Biochemist: The target is Four helix bundle protein, and the sequence used, which may be one domain of it, is: MKRDNPIKDKSFAFAVRVVRVYKFLISEKKEFVLSKQFLRSGTSVGAMVKEAEHAETKKDFIHKMAIAQKEINESMYWLELLMETDYLTQDEFESLSMDALEIMKLLTSIIKSTKANINH
The starting binder is a nanobody, numbered straight along the chain rather than by an antibody scheme: QVKLEESGGGSVQTGGSLRLTCAASGRTFDISRMGWFRQAPGKEREFVSGISWVSGKTGYADSVKGRFTISRDNAKNTVDLQMNSLKPEDTAIYYCAAMTMYMRGGGPIVEFYWGQGTQVTVSS

Structure prediction before any mutation:
Amino acid sequence: MKRDNPIKDKSFAFAVRVVRVYKFLISEKKEFVLSKQFLRSGTSVGAMVKEAEHAETKKDFIHKMAIAQKEINESMYWLELLMETDYLTQDEFESLSMDALEIMKLLTSIIKSTKANINH
Amino acid sequence: QVKLEESGGGSVQTGGSLRLTCAASGRTFDISRMGWFRQAPGKEREFVSGISWVSGKTGYADSVKGRFTISRDNAKNTVDLQMNSLKPEDTAIYYCAAMTMYMRGGGPIVEFYWGQGTQVTVSS
């Protein structure tokens, strides 16, 4: 039985959702600038998680996961800005933020557990 | 950096009301949103309500819309959750949450802070 990899699955699902939000923003809201920033950061989370699979050391793995944390943080910033400027509703923001928060929690847990394994 | 203290929890009967208060202290300047999450036994923590610190815009989970009202007092750094028409399924530990956002070299930094939780019990 294949082991679960929640961060890989959830970061890809988030990336798919980010692309759908981008398409909505450019087509329905005619927002072409902030939407690109959100697209880049939101899809980079999963890309960096995938790159970490090929990390040379545990320290390199932690570094790559920390970059994914930076990208999810940036995604949250764009989401809040899009909501505050009325391109996304409060409900849309909260739904996307719940996905992002889960990813942030997983990344923190993975970094923590990997750091513990370095010491032993 | 941000400390959150909840109050106002307790037990009520179905149809009753409770008002939760959360006070933020410490480095509160960077707070961008505050809100409430809840966790029922055997379930995952779920979003209940949130409010934008600057704009005052509010959001609600579908399960509480029309029954719960979130409000803020920026001068006191507090948020309140007025919970009306309470149901047994609202029984949970309610956690105050604050989201901070600030810029540092490489981009924005988002941090979440959680209170200790306050029990809300709604009996039949």
Every structure and every binding outcome discussed here is computed, and none has been measured. First edit: F112Y, in CDR3. Does it weaken or strengthen the predicted grip on the target?

Structural biologist: Neither; the predicted grip is essentially unchanged, so the template stays as it is. Phe112 packs against the target's Met76 and Leu101, and Tyr112 packs against the same two. The backbones of the binder's Gly50 and Gly59 each gain a hydrogen bond to the target's Gln90. My inference is that an aromatic ring is what this greasy patch uses, and tyrosine keeps one.

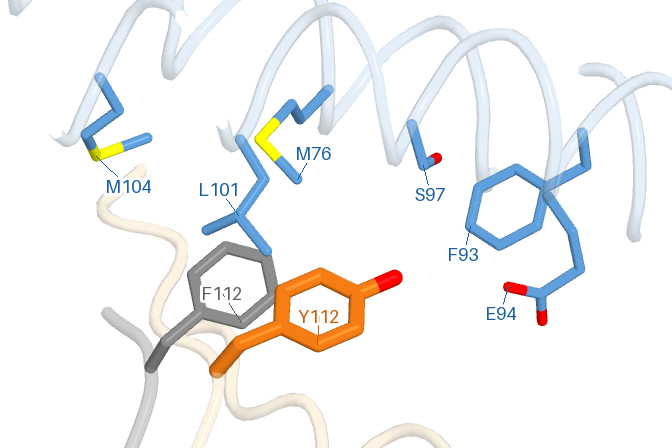
Close-up of F112Y, with the old side chain gray, the new one orange and the target's residues, including Met76 and Leu101, in blue. Dashes in these pictures mark polar contacts in a single prediction; the description keeps to bonds found in a majority of the models.

Biochemist: Next is R33V + M101E, one edit in CDR1 and one in CDR3. Does the pair hurt or help the modelled binding?

Structural biologist: It hurts, by a wide margin in the predictions, and the template is kept. In the template, Arg33 packs on the target's Met83 and Phe93, hydrogen-bonds to Gln90 and forms a salt bridge with Glu94. Met101 packs on Tyr77 and Glu80. The model settles on no reliable position for either replacement. Valine cannot replace arginine's charge, and a glutamate at 101 would bring negative charge towards Glu80. Both are plausible causes, but the pair doesn't say which matters more.

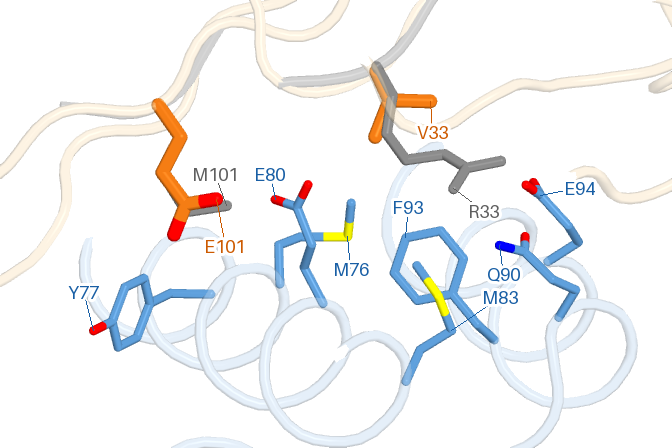
Close-up of R33V + M101E, laid onto the earlier design's pose, near the target's Tyr77, Glu80, Gln90, Phe93 and Glu94.

Biochemist: Now CDR2, with S52N + S55N. Is this mutant predicted to be an improvement on the template?

Structural biologist: No, a large step backward in the predictions, so neither edit is carried forward. Ser52 and Ser55 both hydrogen-bond to the target's Glu84. Asparagine is also polar, yet the model can't place either one with confidence. I infer that its larger side chain fits poorly where two small hydroxyls sit, though this mutant can't tell us whether one site or both is to blame.

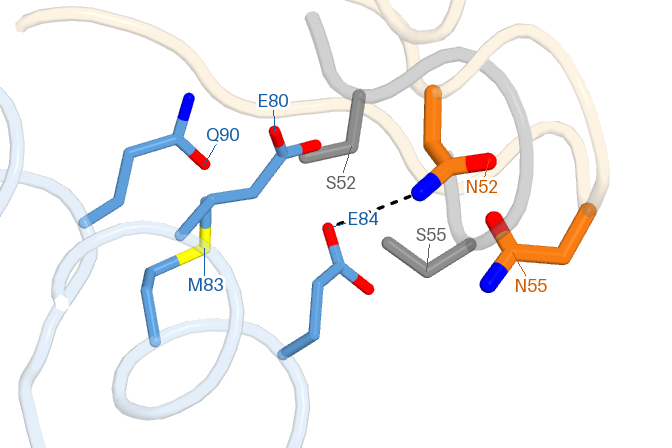
Close-up of S52N + S55N, with the target's Glu80, Met83, Glu84 and Gln90 drawn.

Biochemist: Back to CDR1, with R33Y alone. Does it weaken or strengthen the expected grip?

Structural biologist: It weakens it, according to the predictions, and Arg33 stays. Tyr33 is far from idle: it hydrogen-bonds to the target's Gln90 and Glu94 and packs on Gln90, Phe93 and Glu94. The backbone of Gly59 also gains a hydrogen bond to Gln90. What goes missing is the packing on Met83 and the salt bridge with Glu94. The likely reason is the lost positive charge, which a neutral tyrosine can't supply beside a glutamate.

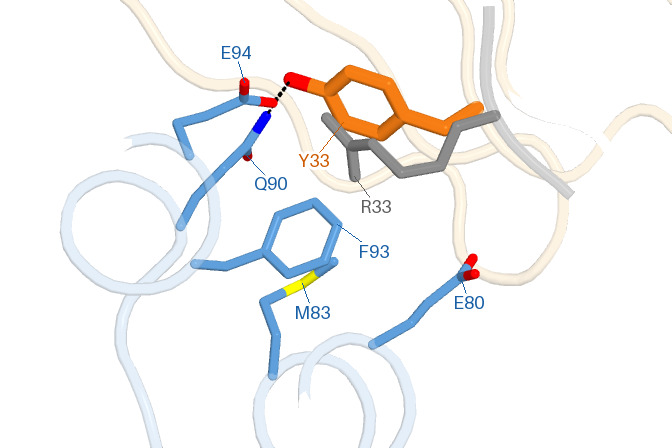
Close-up of R33Y, with the target's Met83, Gln90, Phe93 and Glu94 drawn.

Biochemist: S52P takes one of those CDR2 serines by itself. Does it hurt or help the predicted binding?

Structural biologist: It hurts, and the template keeps Ser52. The serine's hydrogen bond to the target's Glu84 has no substitute, because proline's side chain has no polar group to offer. The model doesn't find a dependable position for the proline either.

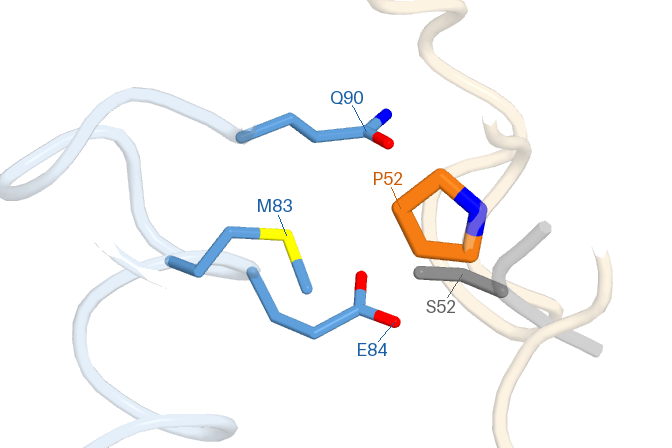
Close-up of S52P, with the target's Met83, Glu84 and Gln90 drawn.

Biochemist: S52T keeps the hydroxyl and adds a methyl group. Is that mutant predicted to improve on the template?

Structural biologist: No, a step backward by prediction, so serine remains. Threonine could in principle hydrogen-bond to Glu84 as serine does, but the model gives it no trustworthy placement, so that contact can't be counted on. Since the chemistry is so similar, I suspect the extra bulk. That would also fit the proline and asparagine results at this position.

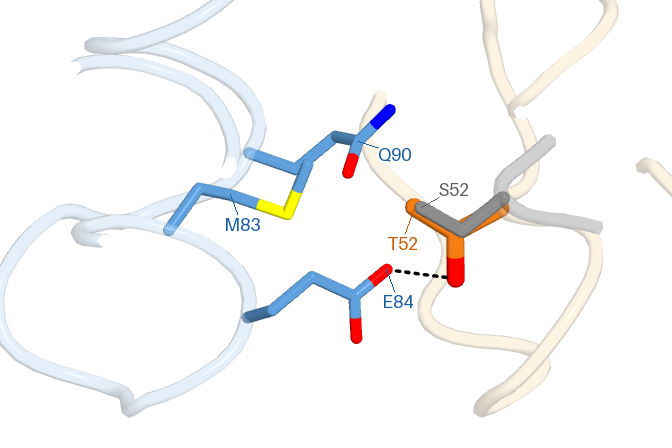
Close-up of S52T, with the target's Met83, Glu84 and Gln90 drawn.

Biochemist: S32G, in CDR1, trims a side chain away. Does it weaken or strengthen the modelled grip?

Structural biologist: It weakens it in the predictions, and Ser32 is retained. Ser32 hydrogen-bonds to the target's Glu80. Glycine has no side chain to do that and only just reaches Glu80, so the lost hydrogen bond is the natural explanation.

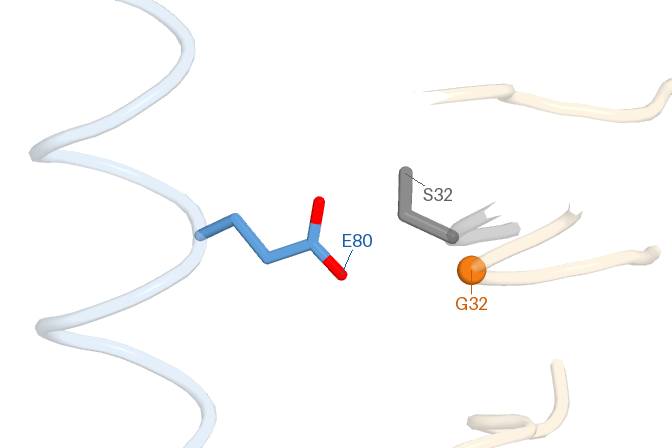
Close-up of S32G beside the target's Glu80.

Biochemist: G50S, in CDR2, goes the other way and adds a small polar group. Does it hurt or help the predicted binding?

Structural biologist: Neither, as far as the predictions show, and the template is unchanged. Gly50 has no lasting contact with the target, while Ser50 hydrogen-bonds to Glu94. That new bond brings no visible gain. Arg33 already engages Glu94, so the addition may be largely redundant.

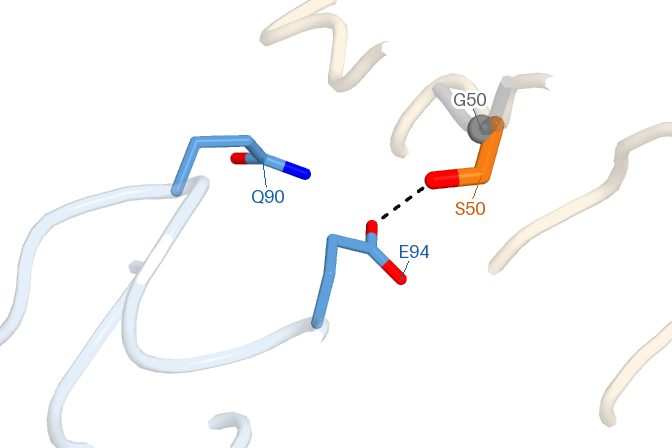
Close-up of G50S, with the target's Gln90 and Glu94 drawn.

Biochemist: What about G50R + S52H, both in CDR2? Is this mutant predicted to be better than the template?

Structural biologist: No, it is predicted to be far worse, and both edits are dropped. Ser52's hydrogen bond to Glu84 is no longer supported, and neither new side chain has a reliable position. Two large groups replacing two very small residues suggests crowding. Other changes at 52 are unfavorable on their own, so S52H may well contribute, but G50R is not tested separately.

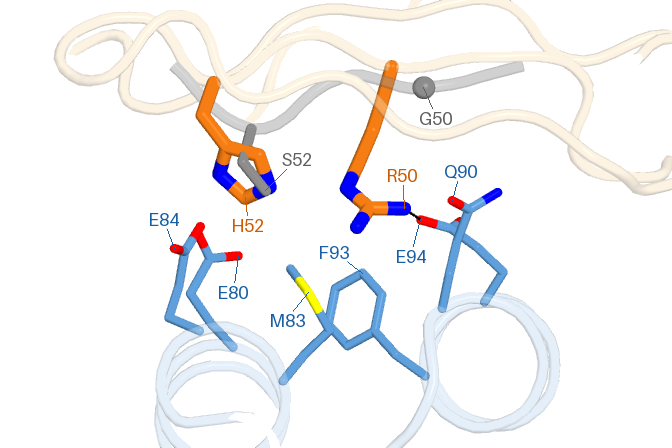
Close-up of G50R + S52H, with the target's Glu84, Gln90, Phe93 and Glu94 among the residues drawn.

Biochemist: V54R + F112Y brings back the CDR3 tyrosine along with a new arginine in CDR2. Does the pair weaken or strengthen the expected grip?

Structural biologist: It strengthens it, by prediction, and both edits enter the template. Tyr112 packs on the target's Met76, Leu101 and now Met98. The backbone of Thr58 gains a hydrogen bond to Gln90, and Lys57 packs on Glu84 while giving up its hydrogen bond to that residue's backbone. Arg54 itself, like Val54 before it, makes no steady contact. F112Y alone is about neutral, so the arginine or the combination seems to matter, but the contacts don't show how.

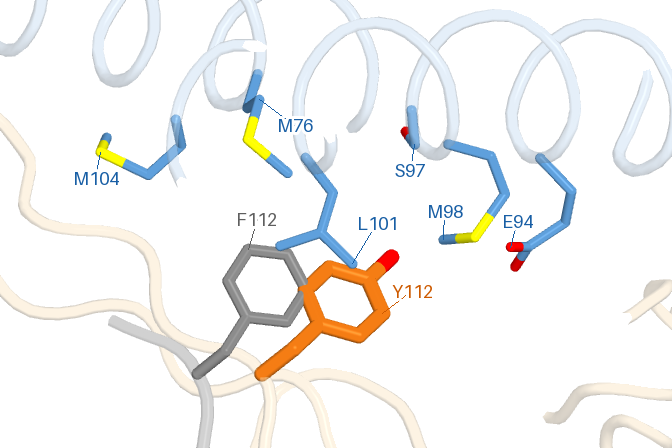
Close-up of F112Y from the V54R + F112Y mutant, with the target's Met76, Met98 and Leu101 among the residues drawn.

Biochemist: On that new template, M99R puts a charge into CDR3. Does it hurt or help the modelled binding?

Structural biologist: It helps, in the predictions, and M99R joins V54R and F112Y in the template. Met99 packs on the target's Glu80 and Phe93. Arg99 keeps both of those contacts and adds a salt bridge with Glu80, a hydrogen bond to Ser97 and another to the backbone of Met76. Tyr112 loses its packing on Met76. The probable gain is a positive charge facing Glu80, on a chain long enough to keep the old packing.

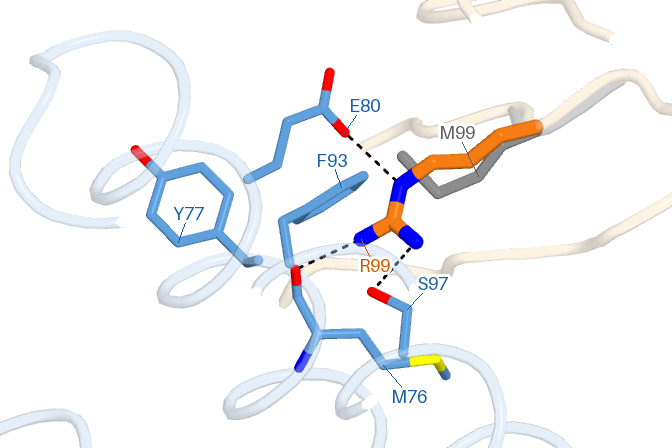
Close-up of M99R, with the target's Met76, Glu80, Phe93 and Ser97 among the residues drawn.

Biochemist: G59Q + M101R combines a CDR2 edit with another CDR3 arginine. Is it predicted to improve on the template?

Structural biologist: No, a large step backward in the predictions, and the template stands. Gly59 makes only slight contact with the target's Gln90, while Met101 packs on Tyr77 and Glu80. Neither Gln59 nor Arg101 gets a position worth trusting. Losing methionine's greasy packing is one possible cause and added bulk at 59 is another; the pair can't separate them. Still, an arginine near Glu80 isn't automatically useful.

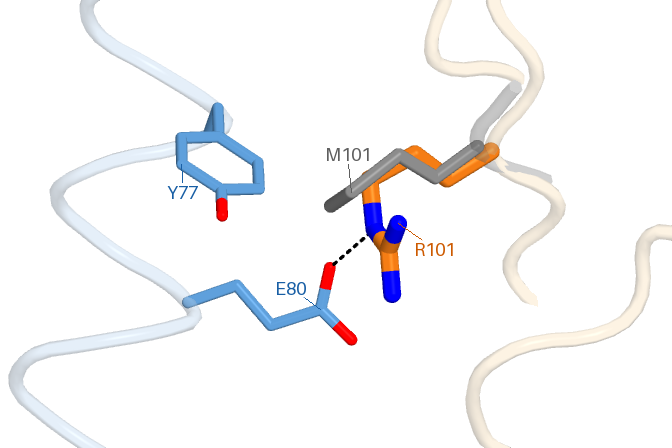
Close-up of M101R from the G59Q + M101R mutant, with the target's Tyr77 and Glu80 drawn.

Biochemist: K57H, in CDR2, swaps one basic residue for another. Does it weaken or strengthen the predicted grip?

Structural biologist: It weakens it, and the predicted loss is large, so Lys57 stays. Lys57 packs on the target's Met83 and Glu84 and forms a salt bridge with Asp86. His57 only grazes all three. In CDR3, Pro108 also loses its packing on Glu74. Histidine is shorter and often uncharged at neutral pH, which probably makes it a poor stand-in beside these acids.

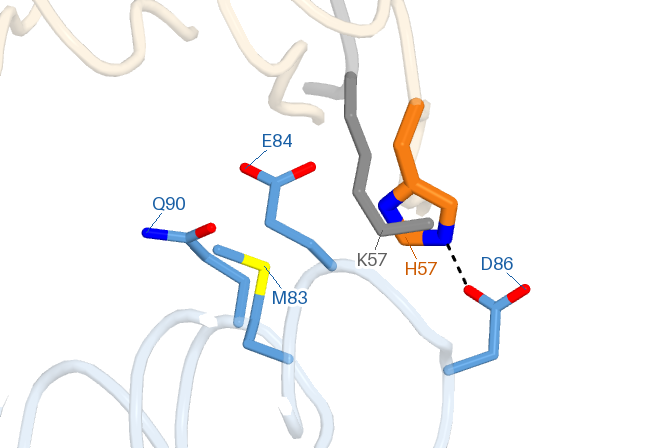
Close-up of K57H, with the target's Met83, Glu84, Asp86 and Gln90 drawn.

Biochemist: G59L, again in CDR2, adds a greasy side chain. Does it hurt or help the predicted binding?

Structural biologist: It hurts, and badly, by prediction; glycine is kept. Leu59 actually gains contact, packing on the target's Met83 and Gln90 where Gly59 hardly reaches Gln90. But the binder's Arg33 loses its hydrogen bond to Gln90. The leucine probably takes up room beside that residue, so its own packing comes at a cost.

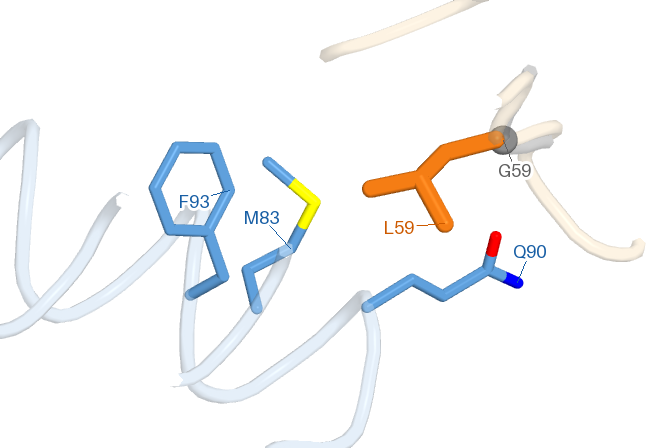
Close-up of G59L, with the target's Met83, Gln90 and Phe93 drawn.

Biochemist: S32E returns to CDR1 with an acidic side chain. Is this mutant predicted to be an improvement on the template?

Structural biologist: No, it is predicted to be far worse, so Ser32 stays. The serine's hydrogen bond to the target's Glu80 gives way to a glutamate close to that same glutamate. Repulsion between like charges is the straightforward inference.

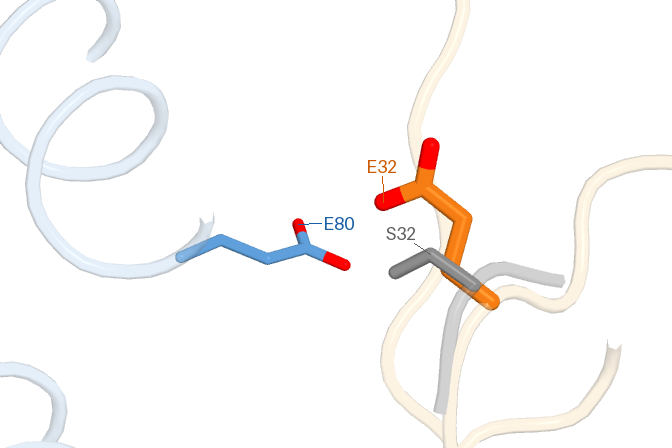
Close-up of S32E beside the target's Glu80.

Biochemist: R99T + Y112N changes two CDR3 positions at once. Does it weaken or strengthen the modelled grip?

Structural biologist: It weakens it greatly, according to the predictions, and neither edit is adopted. Arg99 has its salt bridge with Glu80, its hydrogen bonds to Ser97 and the Met76 backbone, and its packing on Glu80 and Phe93. Tyr112 packs on Met98 and Leu101. The model places neither replacement reliably. Threonine has no charge and asparagine no aromatic ring, so either loss could matter, and their shares remain unknown.

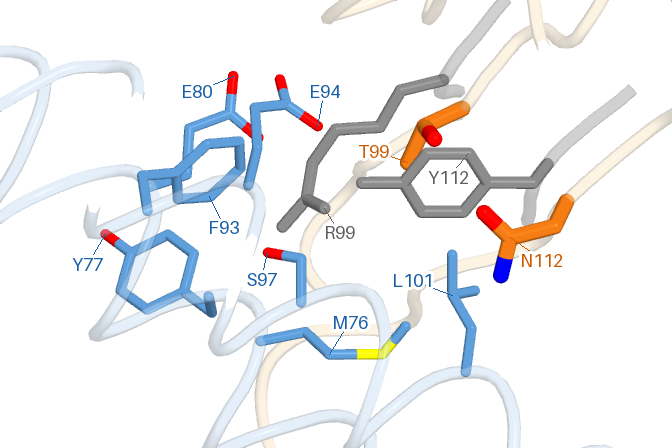
Close-up of R99T + Y112N, with the target's Met76, Glu80, Phe93, Ser97 and Leu101 among the residues drawn.

Biochemist: Which design ends up as the overall best?

Structural biologist: The one carrying V54R + F112Y + M99R, predicted to bind far better than the start. Its sequence is: QVKLEESGGGSVQTGGSLRLTCAASGRTFDISRMGWFRQAPGKEREFVSGISWRSGKTGYADSVKGRFTISRDNAKNTVDLQMNSLKPEDTAIYYCAARTMYMRGGGPIVEYYWGQGTQVTVSS

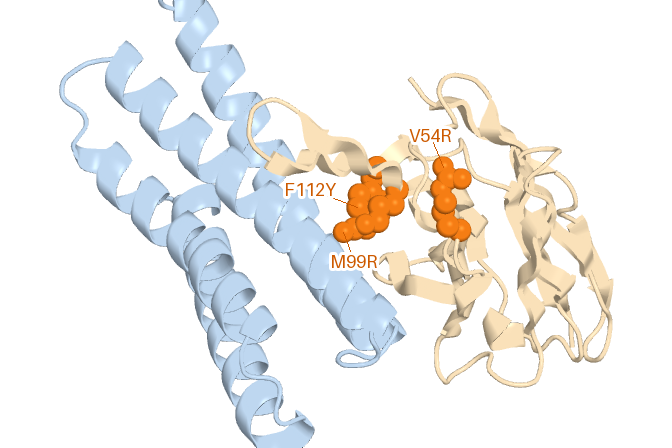
The whole final complex, with the target pale blue, the binder pale orange and the side chains that differ from the start shown as orange spheres.

Biochemist: So what does this target want from a binder?

Structural biologist: The predictions favor positive charge placed against its acidic residues, with greasy side chains filling in between. Position 33 favors arginine, for Glu94 and Gln90; tyrosine falls short even with good contacts. Position 57 favors lysine near Asp86, and position 99 favors arginine over methionine, facing Glu80.

Biochemist: And the small and greasy positions?

Structural biologist: Position 32 favors serine: glycine loses the hydrogen bond to Glu80, and glutamate does worse still. Position 52 also favors serine, since every replacement tried there does worse, alone or in a pair. Ser55 makes a similar hydrogen bond to Glu84, but it is changed only alongside 52. Position 59 favors glycine; leucine is clearly poor, while glutamine is seen only with M101R. Position 112 suits an aromatic ring, phenylalanine or tyrosine, against Leu101 and its neighbors. Met101 looks best left greasy, though both charged replacements come with a second edit.

Biochemist: What should a designer avoid?

Structural biologist: Acidic side chains near Glu80, bulk at the tight CDR2 positions, and the assumption that any new contact is a gain: G50S adds a hydrogen bond for no predicted benefit, and G59L adds packing at a large predicted loss. V54R deserves a test by itself, because its role is unexplained. The binder's Asp62 also lies close to the target's Asp91, a like-charge pairing that no edit here explores.